# Fitting a helical minibinder to a peroxiredoxin

The starting design is an 86-residue minibinder that lays its first two helices, and the loop between them, against a thioredoxin-dependent peroxiredoxin from Pancrustacea.

The target sequence, possibly one domain of the protein: MSNTVPAIGKPAPIFKGTAVVDGQFKEISLEDYKGKYVIFFFYPLDFTFVCPTEIIAFSDRVEEFRKIGCEVVACSTDSHFSHLAWINTPRKEGGLGTMKIPLLADKSMEVAKAYGVLKDDEGIAFRGLFVIDGKQNLRQVTINDLPVGRDVDETLRLVQAFKFTDEHGEVCPAGWKPGSKTMKADPAGSKEYFQNEN

The starting binder: QELSEEEVEELIEALLKGFREFMDGEMSEKQFVMLLKVALNYGPKYIREFYDRIKSRRQRRFLMRILRRHFGDDVVDEIFRRRHHQ

The two are predicted to dock like this:
């Protein structure tokens, strides 16, 4: 019952624990985000050279997510004291600097196991990213091996597309971006799309 | 800045893990020093408790060199000064 990637379309596993929020320790849980989309992502270790750029990018751009009803939460198996030290480290010295997103401490490794991203032999997480909708169902999963970070633009695009289909009952075709045409998820609706695109 | 007993244990565990990662070359000396600064901001007793949890005399001496290099002899002497009454 552990370290298995959760199923798309089912309730996401609960994440909870102590996070660093605005430089302070605060208890957070997935349950606190009911009604909002959540981007929940793991990184392997505090104080690595690759992790800072990705986490910083999500933090610096978090308002783009918040404007569309989505929060962003980062997580590793390091303690909240380690998270605080990394946040207190200036970016020019390999730190995160001030963060606009929570850094959740999964010191027990139970959250990483529940999300199927724990690298058992090292006690760290693979770079998993999980799109969780406002009903707290899992909509999308990305898992990268340790050396390759995730793309903020693609993450934002996915949230925008899912929220659009949630609201309109339409399908977003391959490569869809906000403002692109969509089709209805039935034979009549798809015919309308192809006729209009011509 | 008073930590609960549970928080103290978590801080000491974070310091021990960070020290191991530093000694193994997975964390830079500068990065480990930032973790030490977090502990010192809560109080010098947490550095003493971390030190006391290290069983290896060689590793204790290594930690003392790091502490003196980054905090200076006067600060380190003050951190460990109260041991003669305990």
């Amino acid at each position: 019952m552990s370290n298995t990637v959760p199923a798309i379309g089912k309730p996401a596993p609960i994440f909870k624990g102590t996070a660093v929020v605005d430089g302070q320790f605060k208890e957070i849980s997935l349950e606190d985000y009911k009604g909002k989309y959540v981007i929940f992502f793991f990184y392997p270790l505090d104080f690595t050279f690759v992790c800072p750029t990705e986490i910083i990018a999500f933090s610096d751009r978090v308002e783009e997510f918040r404007k569309i009803g989505c929060e962003v939460v980062a997580c590793s198996t390091d303690s909240h004291f380690s998270h605080l030290a990394w946040i207190n480290t200036p970016r020019k010295e390999g730190g995160l600097g001030t963060m606009k997103i929570p850094l959740l401490a999964d010191k027990s490794m139970e959250v990483a196991k529940a999300y199927g991203v724990l690298k058992d032999d090292e006690g760290i997480a693979f770079r998993g990213l999980f799109v969780i909708d406002g009903k707290q169902n899992l909509r999308q999963v990305t898992i990268n091996d340790l050396p390759v970070g995730r793309d903020v633009d693609e993450t934002l695009r996915l949230v925008q597309a899912f929220k659009f289909t949630d609201e309109h009952g339409e399908v977003c075709p391959a490569g869809w971006k906000p403002g692109s045409k969509t089709m209805k998820a039935d034979p009549a609706g798809s015919k309308e799309y192809f006729q209009n695109e011509n | 800045q008073e930590l609960s007993e549970e928080e103290v244990e978590e801080l000491i565990e974070a310091l021990l893990k960070g020290f191991r990662e530093f000694m193994d070359g997975e964390m830079s000396e500068k990065q480990f020093v930032m973790l030490l600064k977090v502990a010192l901001n809560y109080g010098p007793k947490y550095i003493r408790e971390f030190y006391d949890r290290i069983k290896s005399r060689r590793q204790r001496r290594f930690l003392m060199r790091i502490l003196r290099r980054h905090f200076g002899d006067d600060v380190v002497d003050e951190i460990f000064r109260r041991r003669h009454h305990q």

The binder's E10, L11 and Y42 gather around target F81, while M34, L35 and V38 on helix 2 cover target L84, A85 and T89. Binder M27 and Q31 meet another aromatic residue, target F47. Helix 1 adds salt bridges from E13 to target K107 and from K17 to target D78.

Nothing here is measured in a lab: structures and outcomes alike are computed predictions. Each candidate is compared with the parent sequence, meaning the best design so far.

## Helix 1 and the connecting loop

Does E13→N make the binder stickier to the target? No, it is predicted to be about equally sticky. The neutral asparagine gives up the salt bridge to target K107 and finds no lasting replacement. That bridge probably contributes little, as is common for charge pairs exposed to water. The parent sequence keeps E13.

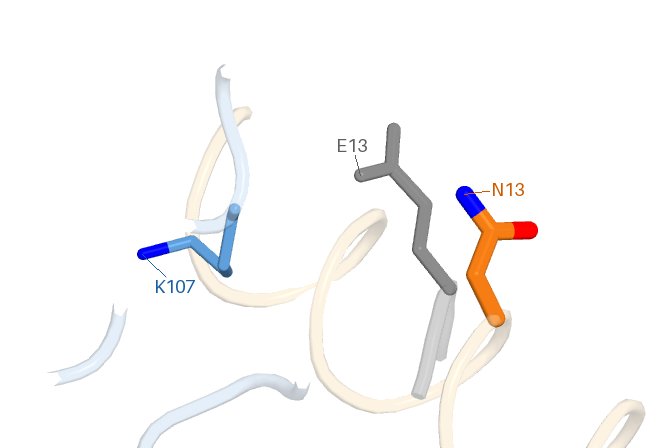
Binder E13→N near target K107, with the old side chain in gray, the new one in orange and the target in blue. Dashes in these pictures mark polar contacts in a single prediction; the text counts only contacts that most of the models share.

Does M27→F make it a weaker binder? Yes, predicted binding is weaker. The loop methionine rests against target F47, and with phenylalanine there the binder cannot be placed reliably. A flexible chain may fit against that ring more easily than a second rigid ring does. M27 stays.

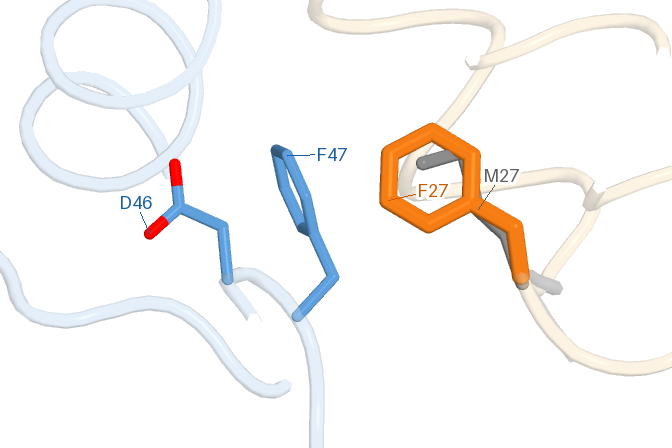
Binder M27→F, overlaid on the parent's pose, with target D46 and F47.

Do K30→A, K55→R, Q59→E and D73→Q together make the binder–target association less stable? No, the modelled association becomes more stable. On helix 2, K30 has no consistent partner, whereas A30 grazes target E93. The other three positions make no sustained contact before or after. These contacts hardly explain the gain, and no single mutation can claim it. All four enter the parent sequence.

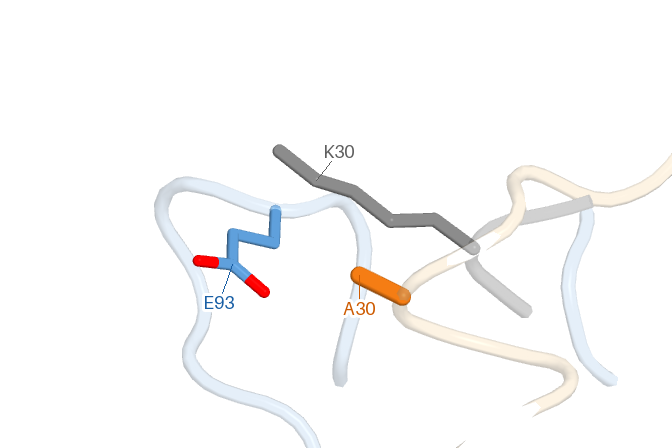
Binder K30→A beside target E93.

Does E7→R make the binder stickier? No, it is predicted to be far less sticky. E7, early in helix 1, only brushes target F81, yet the arginine candidate has no dependable binding position. The reversed charge or extra length may be responsible, though so light a contact leaves the cause unclear. E7 stays.

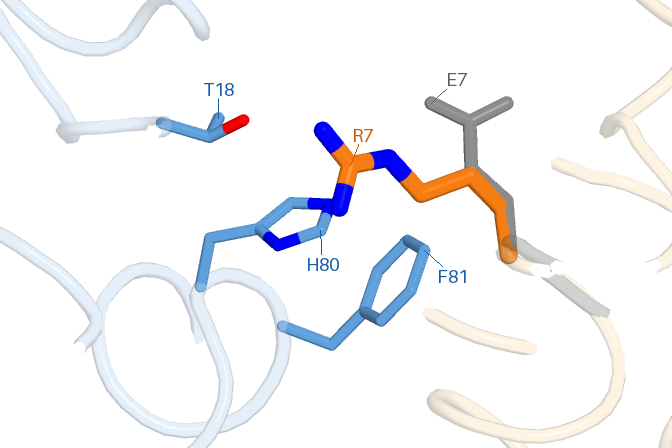
Binder E7→R, overlaid on the parent's pose, with target T18, H80 and F81.

## Helix 2 and its neighbours

Does L35→P weaken binding? Yes, the prediction is far weaker. L35 lies against target A85, and the proline candidate has no convincing fit. Proline lacks the backbone NH that a helix uses for hydrogen bonding, so it probably distorts helix 2 as well as removing the leucine's contact. L35 is retained.

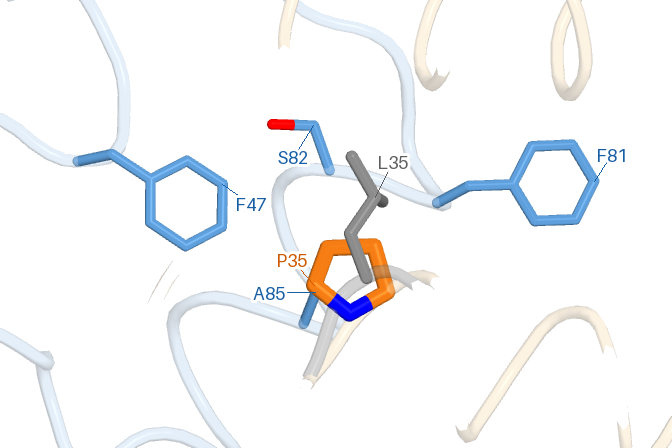
Binder L35→P, overlaid on the parent's pose, with target F47, F81, S82 and A85.

Does Q31→S make the association less stable? No, the computed association becomes far more stable. Glutamine touches target F47 and hydrogen-bonds to the backbone of target G94. Serine keeps the F47 contact and loses that bond. One plausible reading is that space is tight here, and a small side chain lets helix 2 seat better, which outweighs a hydrogen bond. S31 is carried forward.

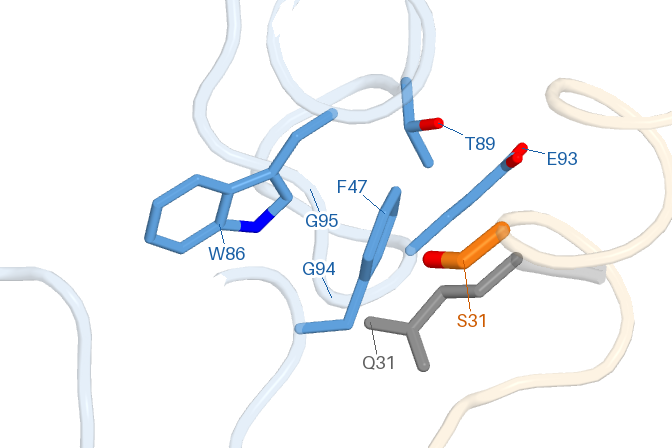
Binder Q31→S among target F47, W86, T89, E93, G94 and G95.

Do S28→T, M34→A and F71→L make the binder stickier? Yes, it is predicted to be stickier. In the loop, T28 preserves serine's hydrogen bond to the backbone of target E93. A34 still meets target A85 but gives up methionine's reach to target N88, and position 71 stays out of the interface. Trimming helix 2 may help again, but the effects cannot be separated. All three join the parent sequence.

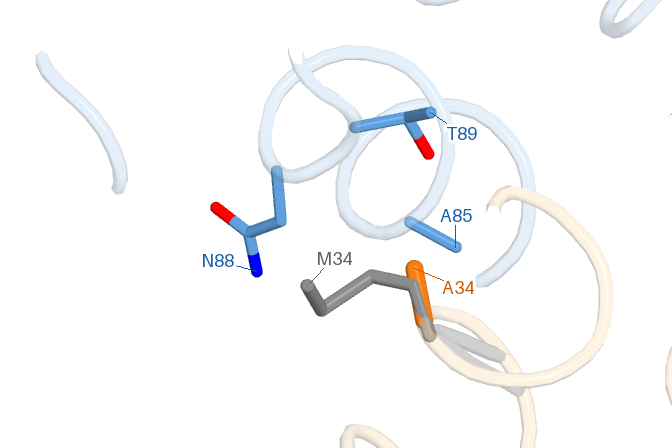
Binder M34→A with target A85, N88 and T89.

Does P44→A make it a weaker binder? No, predicted binding is essentially unchanged. Neither proline nor alanine at this helix 3 position holds a contact with the target, which fits the neutral result. The parent sequence keeps P44.

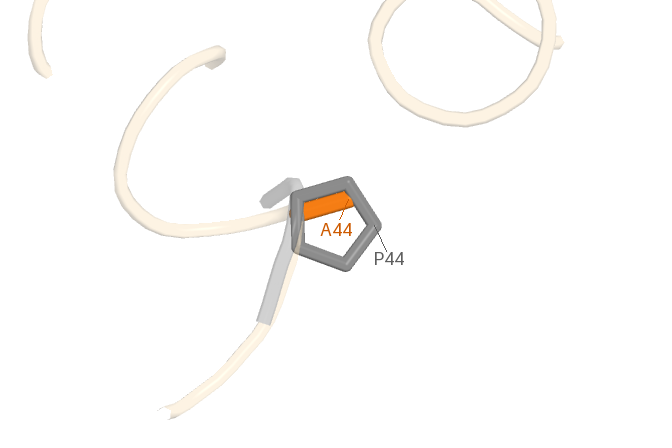
Binder P44→A, with no target residue near enough to draw.

Do L11→I, A14→G, S31→R and V38→M destabilize the association? Yes, it is predicted to be far less stable. In the parent, L11 meets target F81, A14 skims target S79, S31 meets target F47, and V38 spans target F81, L84 and A85. The candidate's placement is uncertain. Arginine could crowd the site that favors serine, and glycine could loosen helix 1, but any of the four may contribute. None is kept.

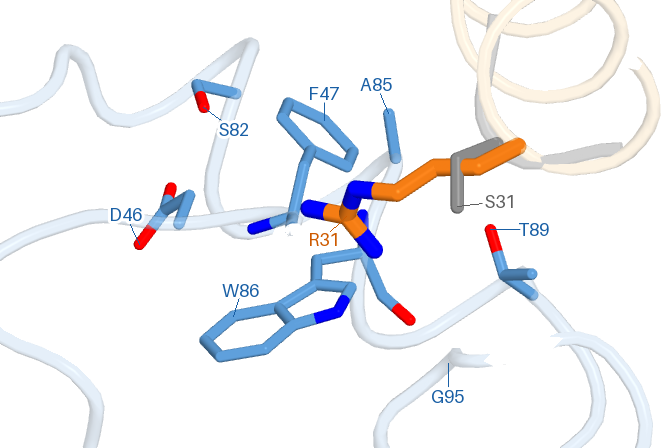
Binder S31→R, overlaid on the parent's pose, with target D46, F47, S82, A85, W86, T89 and G95.

## The target loop around F47

Does E21→M make the binder stickier? Yes, the modelled binder is stickier. E21 on helix 1 just reaches target F47, while methionine lightly touches target D46, F47 and T48. Binder T28 also gains packing against target E93. Replacing a negative charge with a flexible nonpolar chain plausibly suits a spot beside an aspartate and an aromatic ring. M21 joins the parent sequence.

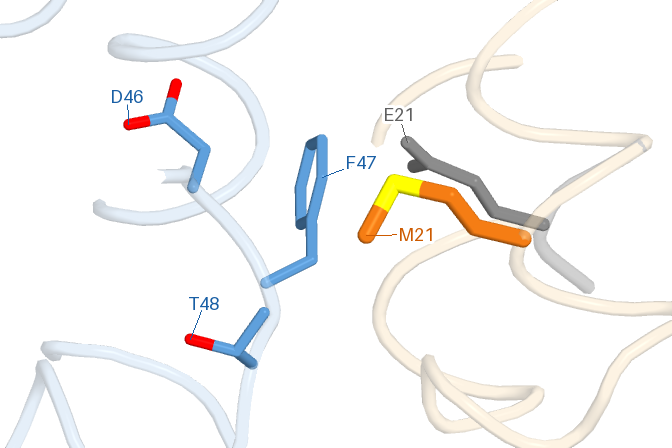
Binder E21→M beside target D46, F47 and T48.

## The surface around target F81

Does L11→N weaken binding? Yes, predicted binding is far weaker. Asparagine still sits against target F81, as leucine does, so the difference probably lies in the chemistry of the contact. A polar amide pays a price for leaving water and offers the ring little hydrophobic surface. L11 stays.

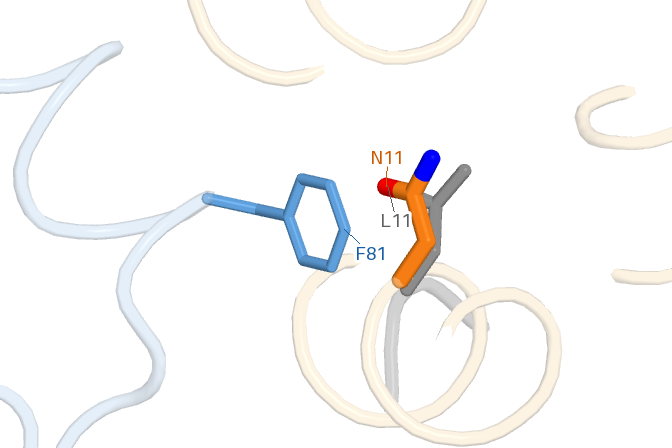
Binder L11→N against target F81.

Do A14→D, A30→G and V38→F make the association less stable? Yes, far less stable in the prediction. The parent has A14 close to target S79, A30 against target E93, and V38 nestled among target F81, L84 and A85. No trustworthy arrangement emerges for the candidate. Phenylalanine may overfill valine's space, aspartate adds charge at close quarters, and glycine may soften helix 2. The set is dropped.

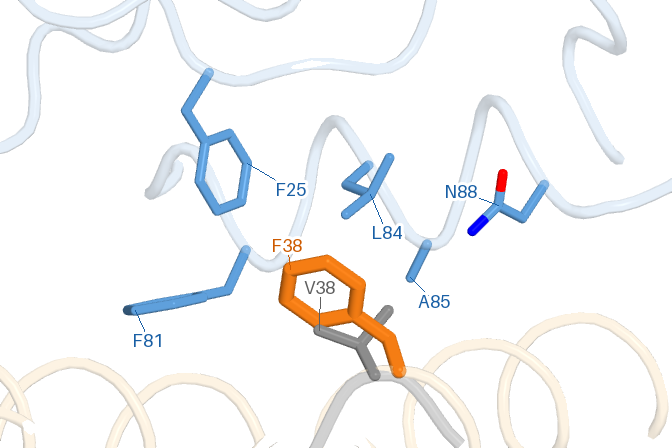
Binder V38→F, overlaid on the parent's pose, with target F25, F81, L84, A85 and N88.

Do E7→F, L11→F and V38→K make the binder stickier? No, it is expected to be much less sticky. All three original residues touch target F81, E7 only faintly, and the new contacts cannot be read with confidence. Two added rings may crowd that patch, while lysine brings a charge to a nonpolar surface. The parent sequence is unchanged.

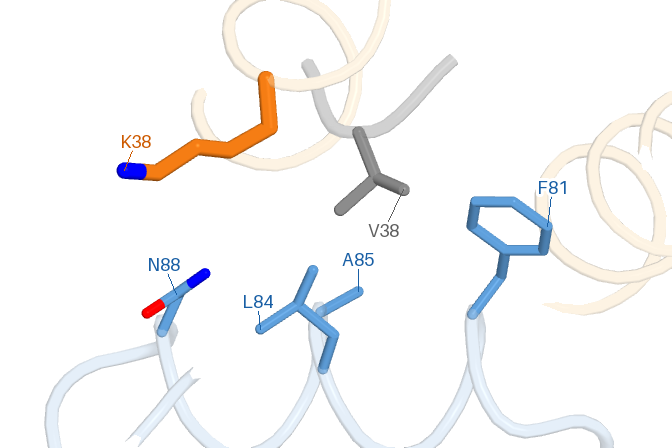
Binder V38→K with target F81, L84, A85 and N88.

Do E10→R, L11→D, E13→D and A14→P make it a weaker binder? Yes, computed binding is far weaker. These mutations rewrite the face of helix 1 that meets target F81, K107 and S79, leaving no clear binding mode. Aspartate in place of L11 and proline within the helix are the likeliest problems, although neither is tested alone. All four are discarded.

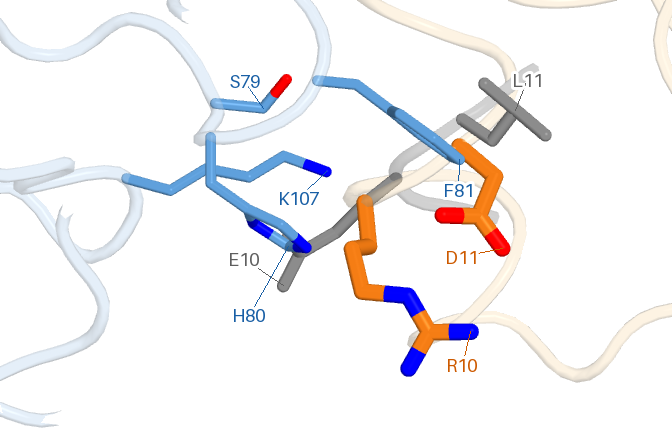
Binder E10→R and L11→D with target S79, H80, F81 and K107.

Do L11→W, K17→H, A30→Q and A34→L destabilize the association? Yes, predicted stability falls sharply. In the parent, K17 pairs with target D78, while L11, A30 and A34 rest on target F81, E93 and A85 respectively. Where the candidate sits is unresolved. Three larger side chains could hold the surfaces apart, and the mostly neutral histidine is unlikely to preserve the salt bridge. None is carried forward.

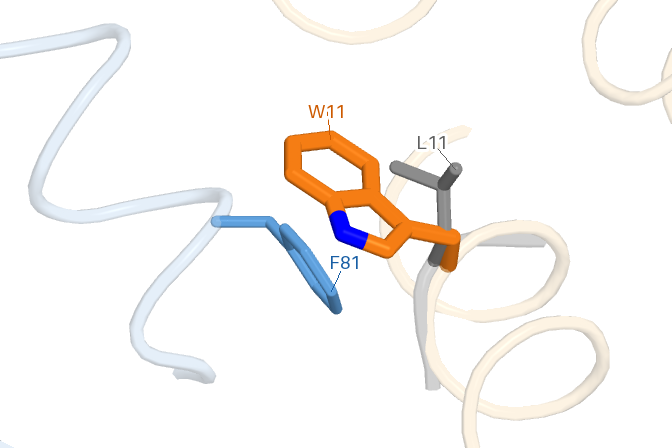
Binder L11→W, overlaid on the parent's pose, with target F81.

Do L3→I, E10→D, E26→S and A30→V make the binder stickier? No, it is predicted to be less sticky. I3 only grazes target F81, where L3 sits snugly. D10 keeps the contact with target F81 and adds K107. S26 still brushes target F47, T48 and F49, and V30 still meets target E93.

Elsewhere, binder E7 gains a hydrogen bond to target H80 and closer contact with F81, but binder T28 loses its packing against target E93. The losses at positions 3 and 28 may outweigh the new contacts. The parent sequence stands.

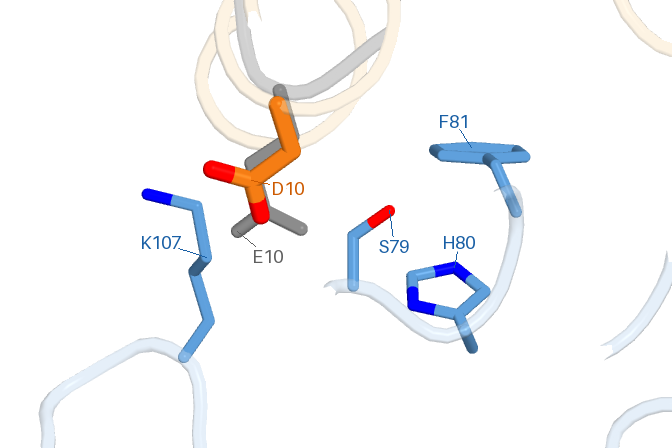
Binder E10→D with target S79, H80, F81 and K107.

Do E10→Q, L11→V and S31→I weaken binding? Yes, modelled binding is much weaker. E10 and L11 lie against target F81 in the parent and S31 against target F47, but the candidate has no well-defined placement. Valine may be too short to cover the ring, and isoleucine too bulky for serine's site. These mutations are set aside.

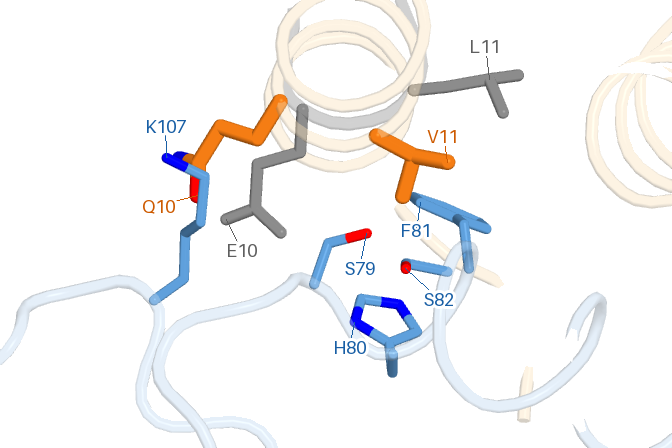
Binder E10→Q and L11→V, overlaid on the parent's pose, with target S79, H80, F81, S82 and K107.

Does L11→S make the association less stable? Yes, it is predicted to be far less stable. Serine remains in contact with target F81, just as asparagine does. Two polar replacements with the same outcome suggest that this ring needs leucine's hydrophobic bulk beside it. L11 stays.

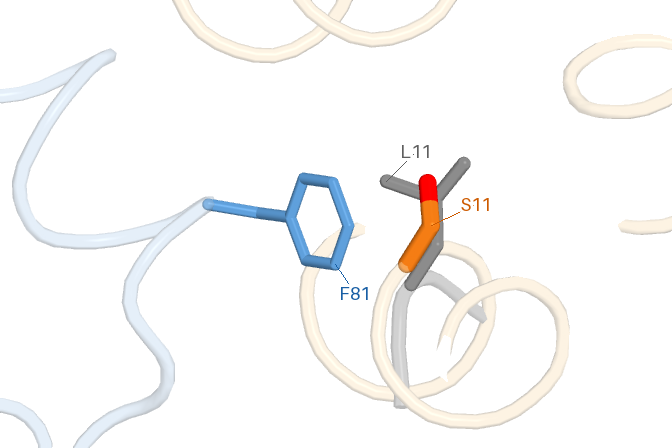
Binder L11→S against target F81.

## The whole interface

The best design is the candidate that adds E21→M, and it is predicted to bind far better than the start. It also carries S28→T, K30→A, Q31→S, M34→A, K55→R, Q59→E, F71→L and D73→Q.

Its sequence: QELSEEEVEELIEALLKGFRMFMDGEMTEASFVALLKVALNYGPKYIREFYDRIRSRRERRFLMRILRRHLGQDVVDEIFRRRHHQ

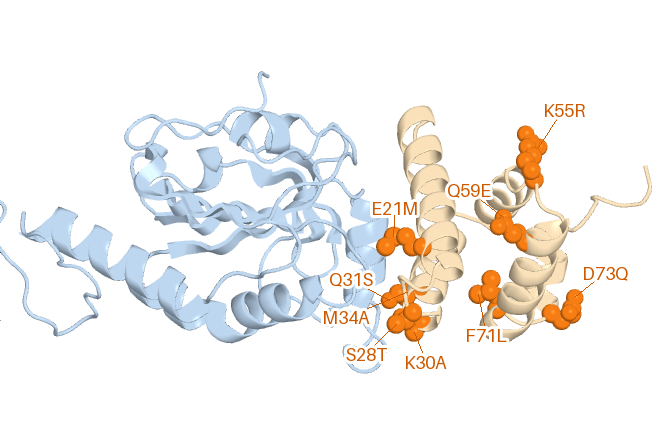
The final complex, with the target in pale blue, the binder in pale orange and side chains that differ from the start as orange spheres.

This interface is confidently modelled, and the predictions favor a close nonpolar fit around target F81, L84 and A85. Binder L3, E10, L11, V38 and Y42 surround the ring, while A34, L35 and V38 cover target A85. Leucine at position 11 has the clearest support. Valine at 38 looks worth keeping too, though its replacements all come with other mutations.

Around target F47, the predictions favor flexible methionines at binder positions 21 and 27 and a small serine at 31. Binder T28 and A30 rest against target E93, with T28 hydrogen-bonding to its backbone. The binder's salt bridges remain, but the one from E13 to target K107 appears dispensable, and the one from K17 to target D78 is never tested alone.

The predictions argue against polar residues at binder position 11, arginine at 7, phenylalanine at 27 and proline within the contacting helices. More tentatively, they discourage extra bulk at positions 30, 31, 34 and 38, where helix 2 seems to fit this target best with compact side chains.